# Fitting a minibinder to ureidoglycolate lyase

A cysteine in a loop is the most distinctive residue of this site on ureidoglycolate lyase from Betaproteobacteria. Around it lie exposed backbone groups, hydrophobic side chains and charges of both signs. The binder is a helical protein of 64 residues. All structures and binding outcomes here come from computation, not measurement.

Target sequence: MTATTLTSLTIEPLTRAAFAPFGDVIQADDSVRHFTINEGNTERYHDLARIDPGEDGRAIVSIFRGLPRALPFTVTMMERHPKASQAFIPLSGRPYLVVVADPASRPTVADLRVFLCRGDQGVNYARGVWHHPLLGLDAVSDFLIIDRAGPGENCDVVQMEAPGVIPALD

Starting binder: PPKTPSQLREERLEVALAKLEEKYAAFKAKADLEDEDDAIDDFLYKDQIKTLKVFLAGVRALNQ

Predicted starting complex, target first:
């Protein structure tokens, strides 16, 4: 028995500058330190993400196979991992969406940022950053995940009081 | 009348939650929580179930 007013969210391109409050962008580009190695045959784009599994955890690698999500999409919840960072590296070359918020407490719809990520851009959420679970686009897509195995609960989840809508792409 | 996309999302979440709770019950029946890997998996199951319940609550609110 509720009439929920839905806020339309703005989609912005993923850039390091815009994403900096939330974590790292994993992308090979000239803005990061990079070095020619292997007798000139390899370019190393160095130190792209700070992987943080927490003091009593270990970093583990998983693959998430995500079904594509339809737009418009209503964001009804956010989650965060208070014990560790979580990296998502696309393996399928397809675009996806990232929804994040930087408050220390329950995010509101006004706090949400939505990024359109290219299939050659990964992200690493810093410890405790609010985010929405995986939102792949177009087709089934695989992502390499680097996150934590360790003791204790590691997922805070909240329902949005006022949901936001990610509109269709043009 | 045909179901809306949001109503279909609710149904999928209900099925997913029921399946996850069934898998968790099966895990709990055989788990040794003094084993480190089983203790970690127990936390992961609990986190996933909590998350699906919040998803379901949000979608139900939209469909009322």
């Amino acid at each position: 028995m509720t009439a929920t007013t839905l806020t339309s969210l703005t989609i912005e391109p993923l850039t390091r500058a815009a994403f900096a409050p939330f974590g790292d962008v994993i992308q090979a580009d000239d803005s990061v330190r990079h070095f020619t190695i292997n007798e000139g045959n390899t370019e190393r784009y160095h130190d792209l993400a700070r992987i943080d599994p927490g003091e009593d955890g270990r970093a583990i690698v998983s693959i998430f196979r995500g079904l594509p999500r339809a737009l418009p999409f209503t964001v009804t919840m956010m989650e965060r991992h208070p014990k560790a960072s979580q990296a998502f590296i696309p393996l399928s070359g397809r675009p996806y969406l990232v929804v994040v918020a930087d408050p220390a407490s329950r995010p509101t719809v006004a706090d949400l940022r939505v990024f359109l990520c290219r299939g050659d851009q990964g992200v690493n959420y810093a410890r405790g950053v609010w985010h929405h679970p995986l939102l792949g686009l177009d087709a089934v897509s695989d992502f390499l995940i680097i996150d934590r195995a360790g003791p204790g609960e590691n997922c805070d989840v909240v329902q949005m009081e006022a949901p936001g809508v990610i509109p269709a792409l043009d | 009348p045909p179901k809306t996309p949001s109503q279909l999302r609710e149904e999928r979440l209900e099925v997913a939650l029921a399946k996850l709770e069934e898998k968790y019950a099966a895990f709990k029946a055989k788990a040794d929580l003094e084993d480190e890997d089983d203790a970690i998996d127990d936390f992961l199951y609990k986190d996933q179930i909590k998350t699906l319940k919040v998803f379901l609550a949000g979608v139900r609110a939209l469909n009322q």

The binder's second helix makes most of the contacts, running from the target loop that carries C155, past the strand residues V157 to Q159, toward M77 and T74. The first helix places R9 near the target's R69 and F73. Each candidate is built on the best design so far, called the reference, and compared with it. Mutations are always in the binder.

## Candidate 1: F43H

F43H is predicted to be neutral. The phenylalanine, on the second helix, lies against target loop residues P151, G152 and E153, whereas histidine touches only G152. The broader contact of the phenyl ring appears to be worth little. The reference stays.

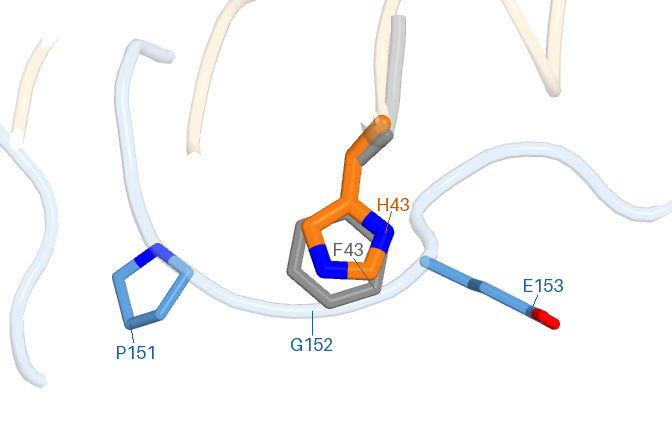
F43H beside target P151, G152 and E153, with the old side chain gray, the new one orange and target residues blue. Here and below, any dashes link polar atoms that lie close in one sampled model; some don't hold up in repeat predictions, and the text doesn't count them.

## Candidate 2: I40G, T51W

With I40G and T51W, computed binding goes down. Originally I40 rests on target A149 and G150, while T51 grazes M77, E79, C155 and V157. The candidate cannot be placed reliably, so its contacts are unknown. Glycine removes a packing group and tends to loosen a helix, and tryptophan may be too bulky; either could be responsible.

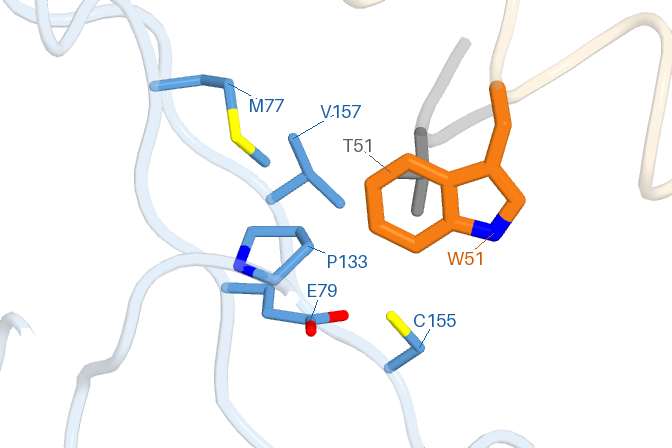
T51W among target M77, E79, P133, C155 and V157.

## Candidate 3: D47T, A61S

The pair D47T and A61S is predicted to be deleterious. D47 hydrogen-bonds to the backbone of target N154 and lies against C155, while A61 only brushes Q159. No dependable pose emerges. Losing a carboxylate suited to accepting backbone hydrogen bonds is a plausible cause, though the serine cannot be excluded.

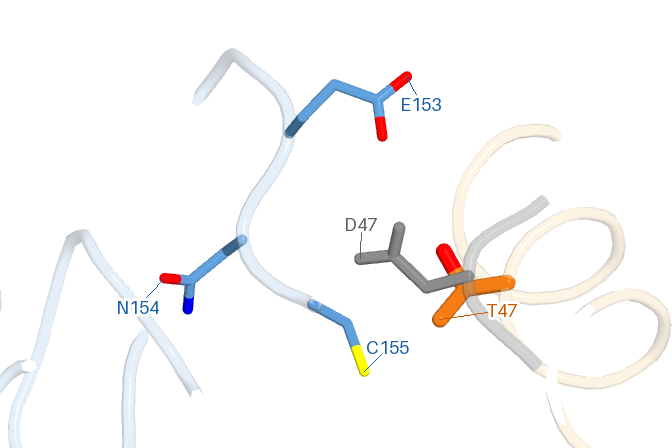
D47T next to target E153, N154 and C155.

## Candidate 4: R9I

R9I is inferior by the score. The arginine sits uncomfortably near the positive charge of target R69, but it also leans on F73 and hydrogen-bonds to the T74 backbone. Isoleucine removes both the repulsion and the ability to form side-chain hydrogen bonds. With the new pose uncertain, one can only infer that this position prefers something polar.

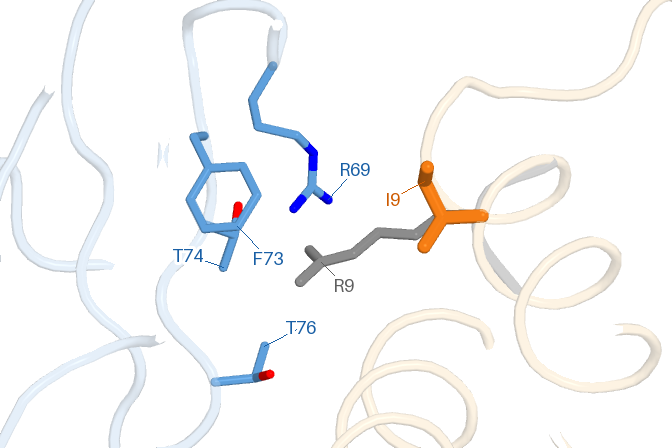
R9I, overlaid on the reference pose, with target R69, F73, T74 and T76.

## Candidate 5: T51V, F55W

When T51V and F55W are combined, computed binding goes up sharply. Valine is about the size of threonine but has a methyl in place of the hydroxyl, and a glancing contact becomes real packing on target V157. Tryptophan meets the same target residues as phenylalanine, M77, H132 and P133, with a broader ring. Binder L62 loses contact with T76.

Better burial of hydrophobic surface probably explains the gain, although it cannot be divided between the mutations. This becomes the reference.

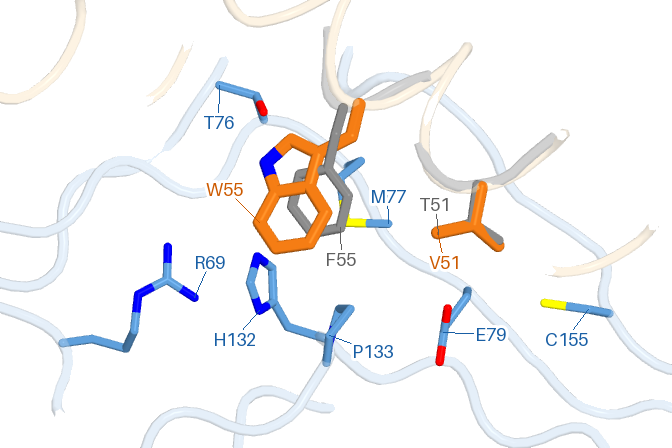
F55W and T51V, with target residues including M77, H132, P133 and C155.

## Candidate 6: F43Y, W55Y, A57T, L62F

Together, F43Y, W55Y, A57T and L62F are predicted to be strongly harmful. Y43 keeps the loop contacts, T57 settles against target Q159, and F62 reaches L6 as well as T74. Y55 gains a hydrogen bond to H132 but leaves P133, and binder V54 comes away from V158. Those hydrophobic losses may outweigh the additions, but no single mutation can be blamed.

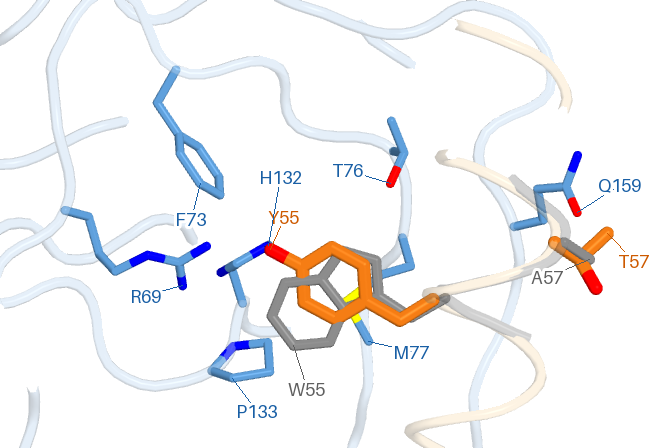
W55Y and A57T, with target residues including M77, H132, P133 and Q159.

## Candidate 7: D47E, A61E

D47E with A61E makes computed binding go down. The longer E47 hydrogen-bonds to the backbone of both target N154 and C155 and lies against both residues. E61 forms a hydrogen bond to Q159, where alanine had no lasting contact. These interactions look favorable and do not explain the decline. The reference is unchanged.

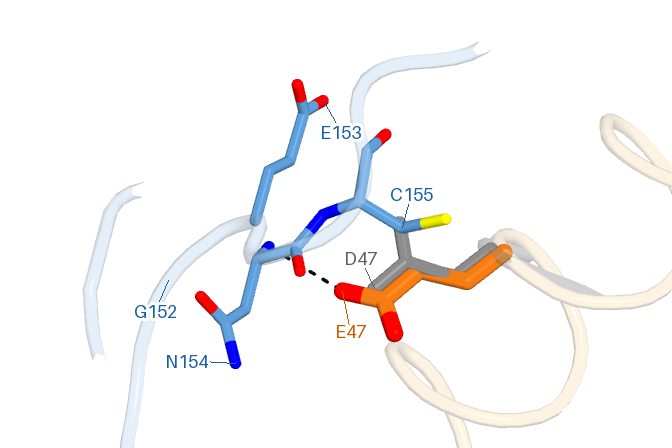
D47E along the target loop from G152 to C155.

## Candidate 8: R9D, D47E, Q48R, A61E

The combination of R9D, D47E, Q48R and A61E is predicted to be beneficial. D9 gives up arginine's contact with target F73 but turns the repulsion with R69 into a salt bridge. R48 forms a salt bridge with E79, where glutamine had no steady partner. E47 still bonds to the N154 backbone, E61 bonds to Q159, and binder F43 slips off P151.

Candidate 7 had the same glutamates, so the difference comes from adding R9D and Q48R, presumably through charge complementarity. All four mutations pass into the new reference.

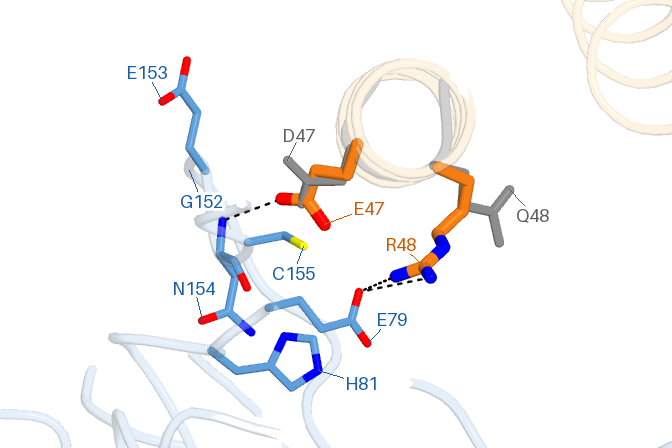
D47E and Q48R, with target E79, H81 and the loop from G152 to C155.

## Candidate 9: I40V, K50R, V51T, G58R

A candidate carrying I40V, K50R, V51T and G58R is far inferior by the score. In the reference, I40 touches target G150, K50 bonds to the C155 backbone, and both K50 and V51 rest on V157. G58 skims T76 and Q159. The mutant has no trustworthy pose, and the cause could be altered packing, the restored hydroxyl at 51 or added bulk at 58.

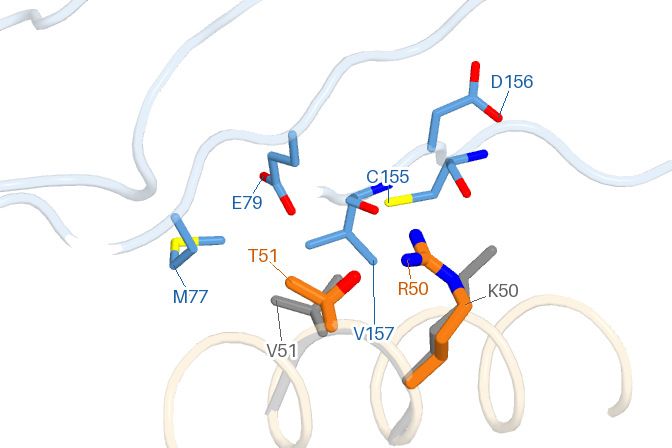
K50R and V51T, overlaid on the reference pose, with target M77, E79 and C155 to V157.

## Candidate 10: G58R

On its own, G58R is predicted to be severely deleterious. Glycine lies just within reach of target T76 and Q159, and with arginine there the binder's placement becomes uncertain. The helix probably passes too close to the target to admit a long side chain. This mutation could account for the previous result, leaving its companions there unjudged.

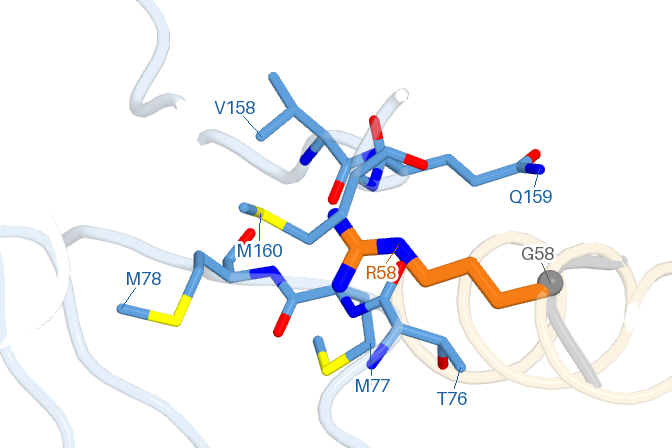
G58R, overlaid on the reference pose, with target T76 to M78 and V158 to M160.

## Candidate 11: A57K

A57K leaves computed binding essentially level. Alanine scarcely reaches target Q159, and lysine hydrogen-bonds to it. A bond made by a flexible side chain in competition with water often yields little, which may be the case here. The reference keeps A57.

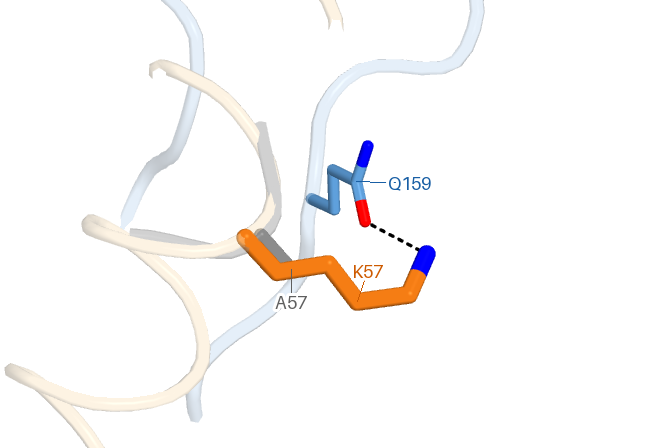
A57K beside target Q159.

## Candidate 12: E47D, V51S, E61H, L62H

Computed binding goes down steeply with E47D, V51S, E61H and L62H. The mutations shorten the acid bonded to target N154, replace the partner of Q159, and put polar groups where V51 meets V157 and L62 meets T74. No reliable complex is obtained. Since aspartate at 47 served in earlier references, the hydrophobic losses are likelier suspects, though neither is isolated.

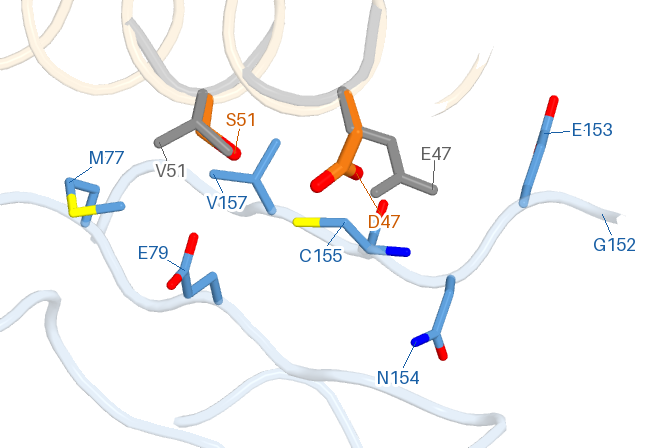
E47D and V51S, overlaid on the reference pose, with target residues including N154, C155 and V157.

## Candidate 13: F43L, R48Q

F43L plus R48Q is predicted to be harmless, with no clear gain. Leucine preserves the contacts with target G152 and E153, while glutamine abandons the salt bridge to E79. Either that bridge contributes little or leucine compensates for it. The reference retains F43 and R48.

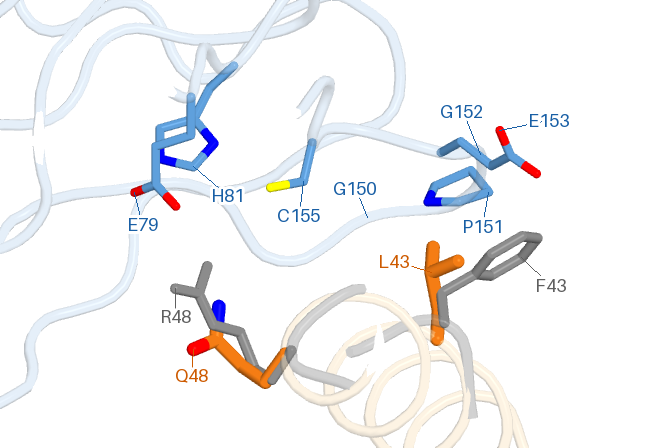
F43L and R48Q, with target residues including E79, G152 and E153.

## Candidate 14: D9T, I40V

The design with D9T and I40V comes out inferior by the score. Threonine hydrogen-bonds to target R69 but cannot pair charges with it. Valine keeps the contact with G150 and also touches A149. As that packing survives, the missing salt bridge is the more natural explanation, although the two mutations are not separated.

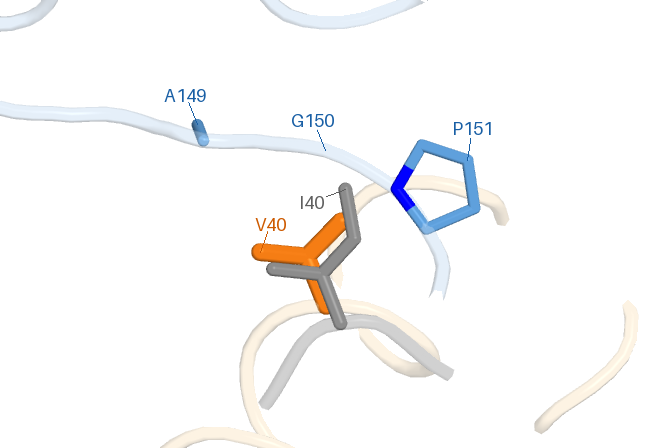
I40V against target A149, G150 and P151.

## Candidate 15: F43Q

F43Q is predicted to be helpful. Phenylalanine lies on target G152 and E153, and glutamine on G152 alone, so the contacts do not explain the improvement. A flexible amide may suit this polar loop better than a phenyl ring, but polarity cannot be the whole story, since histidine brought no gain in the starting design. Q43 enters the reference.

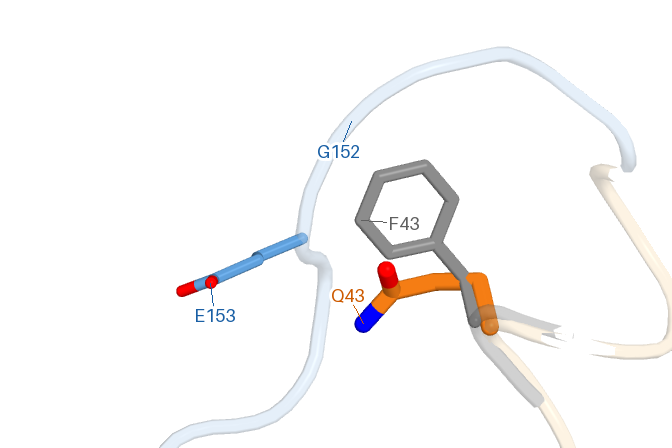
F43Q near target G152 and E153.

## Candidate 16: S6E, Q43T

S6E and Q43T together are about equal to the reference by the score. E6, on the first helix, just reaches target T74, where serine had no regular contact. Threonine at 43 touches E153 in place of G152. Binder E47 gains a bond to the C155 backbone, and I40 leaves A149. These small shifts appear to be minor or to cancel, and neither mutation is kept.

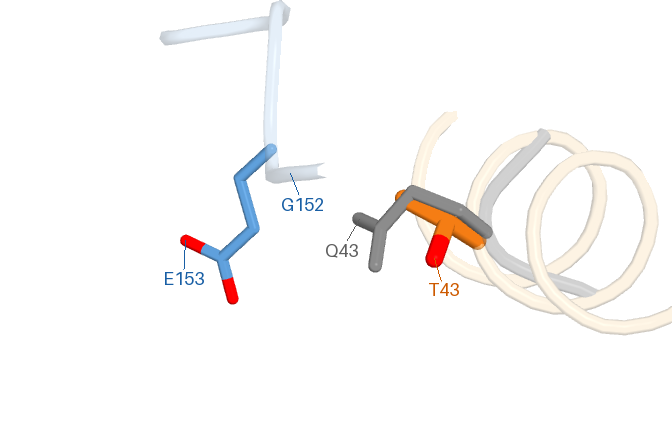
Q43T near target G152 and E153.

## Candidate 17: E10Q

For E10Q, the predicted effect is neutral. Neither side chain at this first-helix position makes a persistent contact with the target, so its charge seems unimportant, even directly beside binder D9. The reference stands.

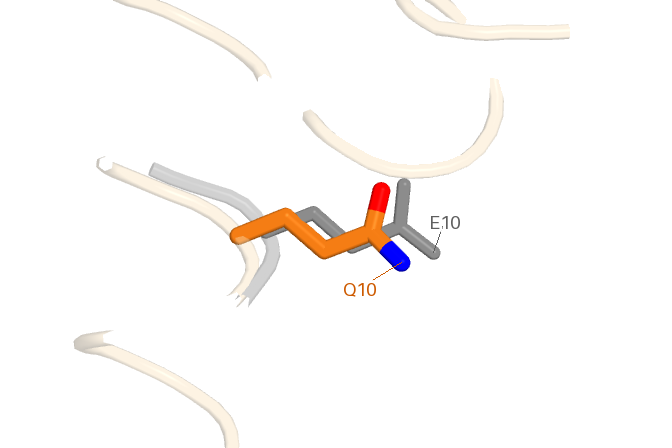
E10Q, with no target residue close enough to be drawn.

## Candidate 18: P5Q, Q43F, E47D, W55Q

P5Q, Q43F, E47D and W55Q are jointly predicted to be very harmful. Position 5 stays clear of the target. F43 again spans target P151 to E153, and D47 keeps the N154 backbone bond with less packing. Q55 holds on to M77 but loses H132 and P133.

Elsewhere, the salt bridges to target R69 and E79 disappear and binder V54 leaves V158, while L62 regains T76. Removing the tryptophan may unsettle the whole interface, though the other mutations, including the reversal of F43Q, could contribute.

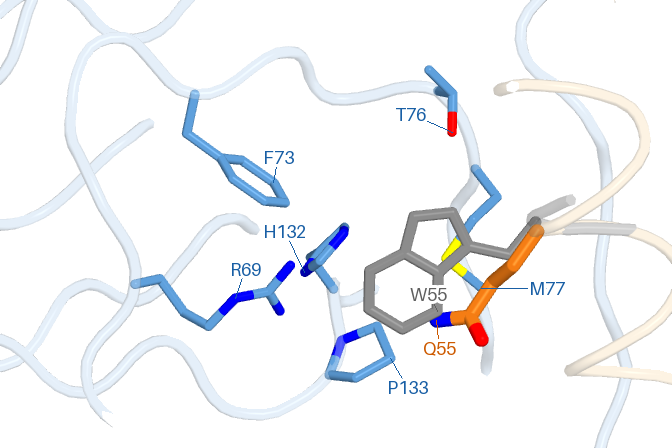
W55Q, with target residues including M77, H132 and P133.

## The final design

Candidate 15 is the best overall, carrying R9D, F43Q, D47E, Q48R, T51V, F55W and A61E. Its computed binding is far above that of the starting design, and its interface is predicted with confidence.

Final binder: PPKTPSQLDEERLEVALAKLEEKYAAFKAKADLEDEDDAIDDQLYKERIKVLKVWLAGVRELNQ

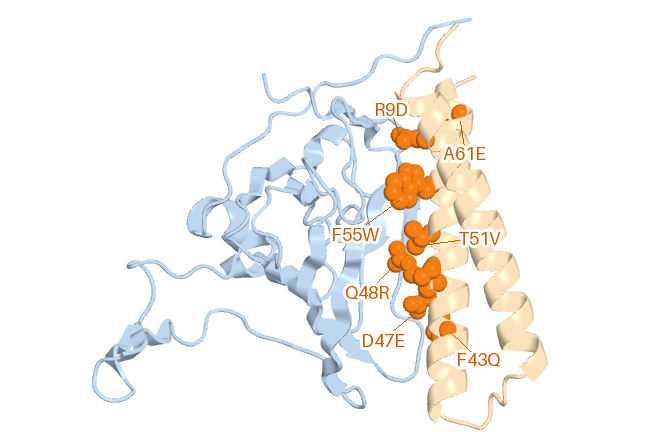
The final complex, with the target pale blue, the binder pale orange and side chains that differ from the start as orange spheres.

## What this target wants

The predictions favor a hydrophobic center on the binder's second helix: tryptophan at 55 against target M77, H132 and P133, valine at 51 on V157, and V54 along V157 to Q159. I40 on target A149 and G150 and L62 on L6 and T74 flank that center. Position 58 is best left as glycine.

At the target's cysteine loop, the models favor backbone hydrogen bonds, from an acid at binder position 47 to N154 and from K50 to C155. Glutamine at 43 is preferred to phenylalanine, and threonine looks comparable. Around the edge, they favor aspartate at 9 opposite target R69. Binder R48 pairs with E79 and E61 bonds to Q159, but neither is shown to be necessary.

The clearest things to avoid are arginine at 58 and isoleucine at 9. Smaller or more polar replacements for W55 and V51 also look risky, although they were tried only alongside other mutations. Extra hydrogen bonds to target Q159 or its neighboring loop do not by themselves ensure better predicted binding.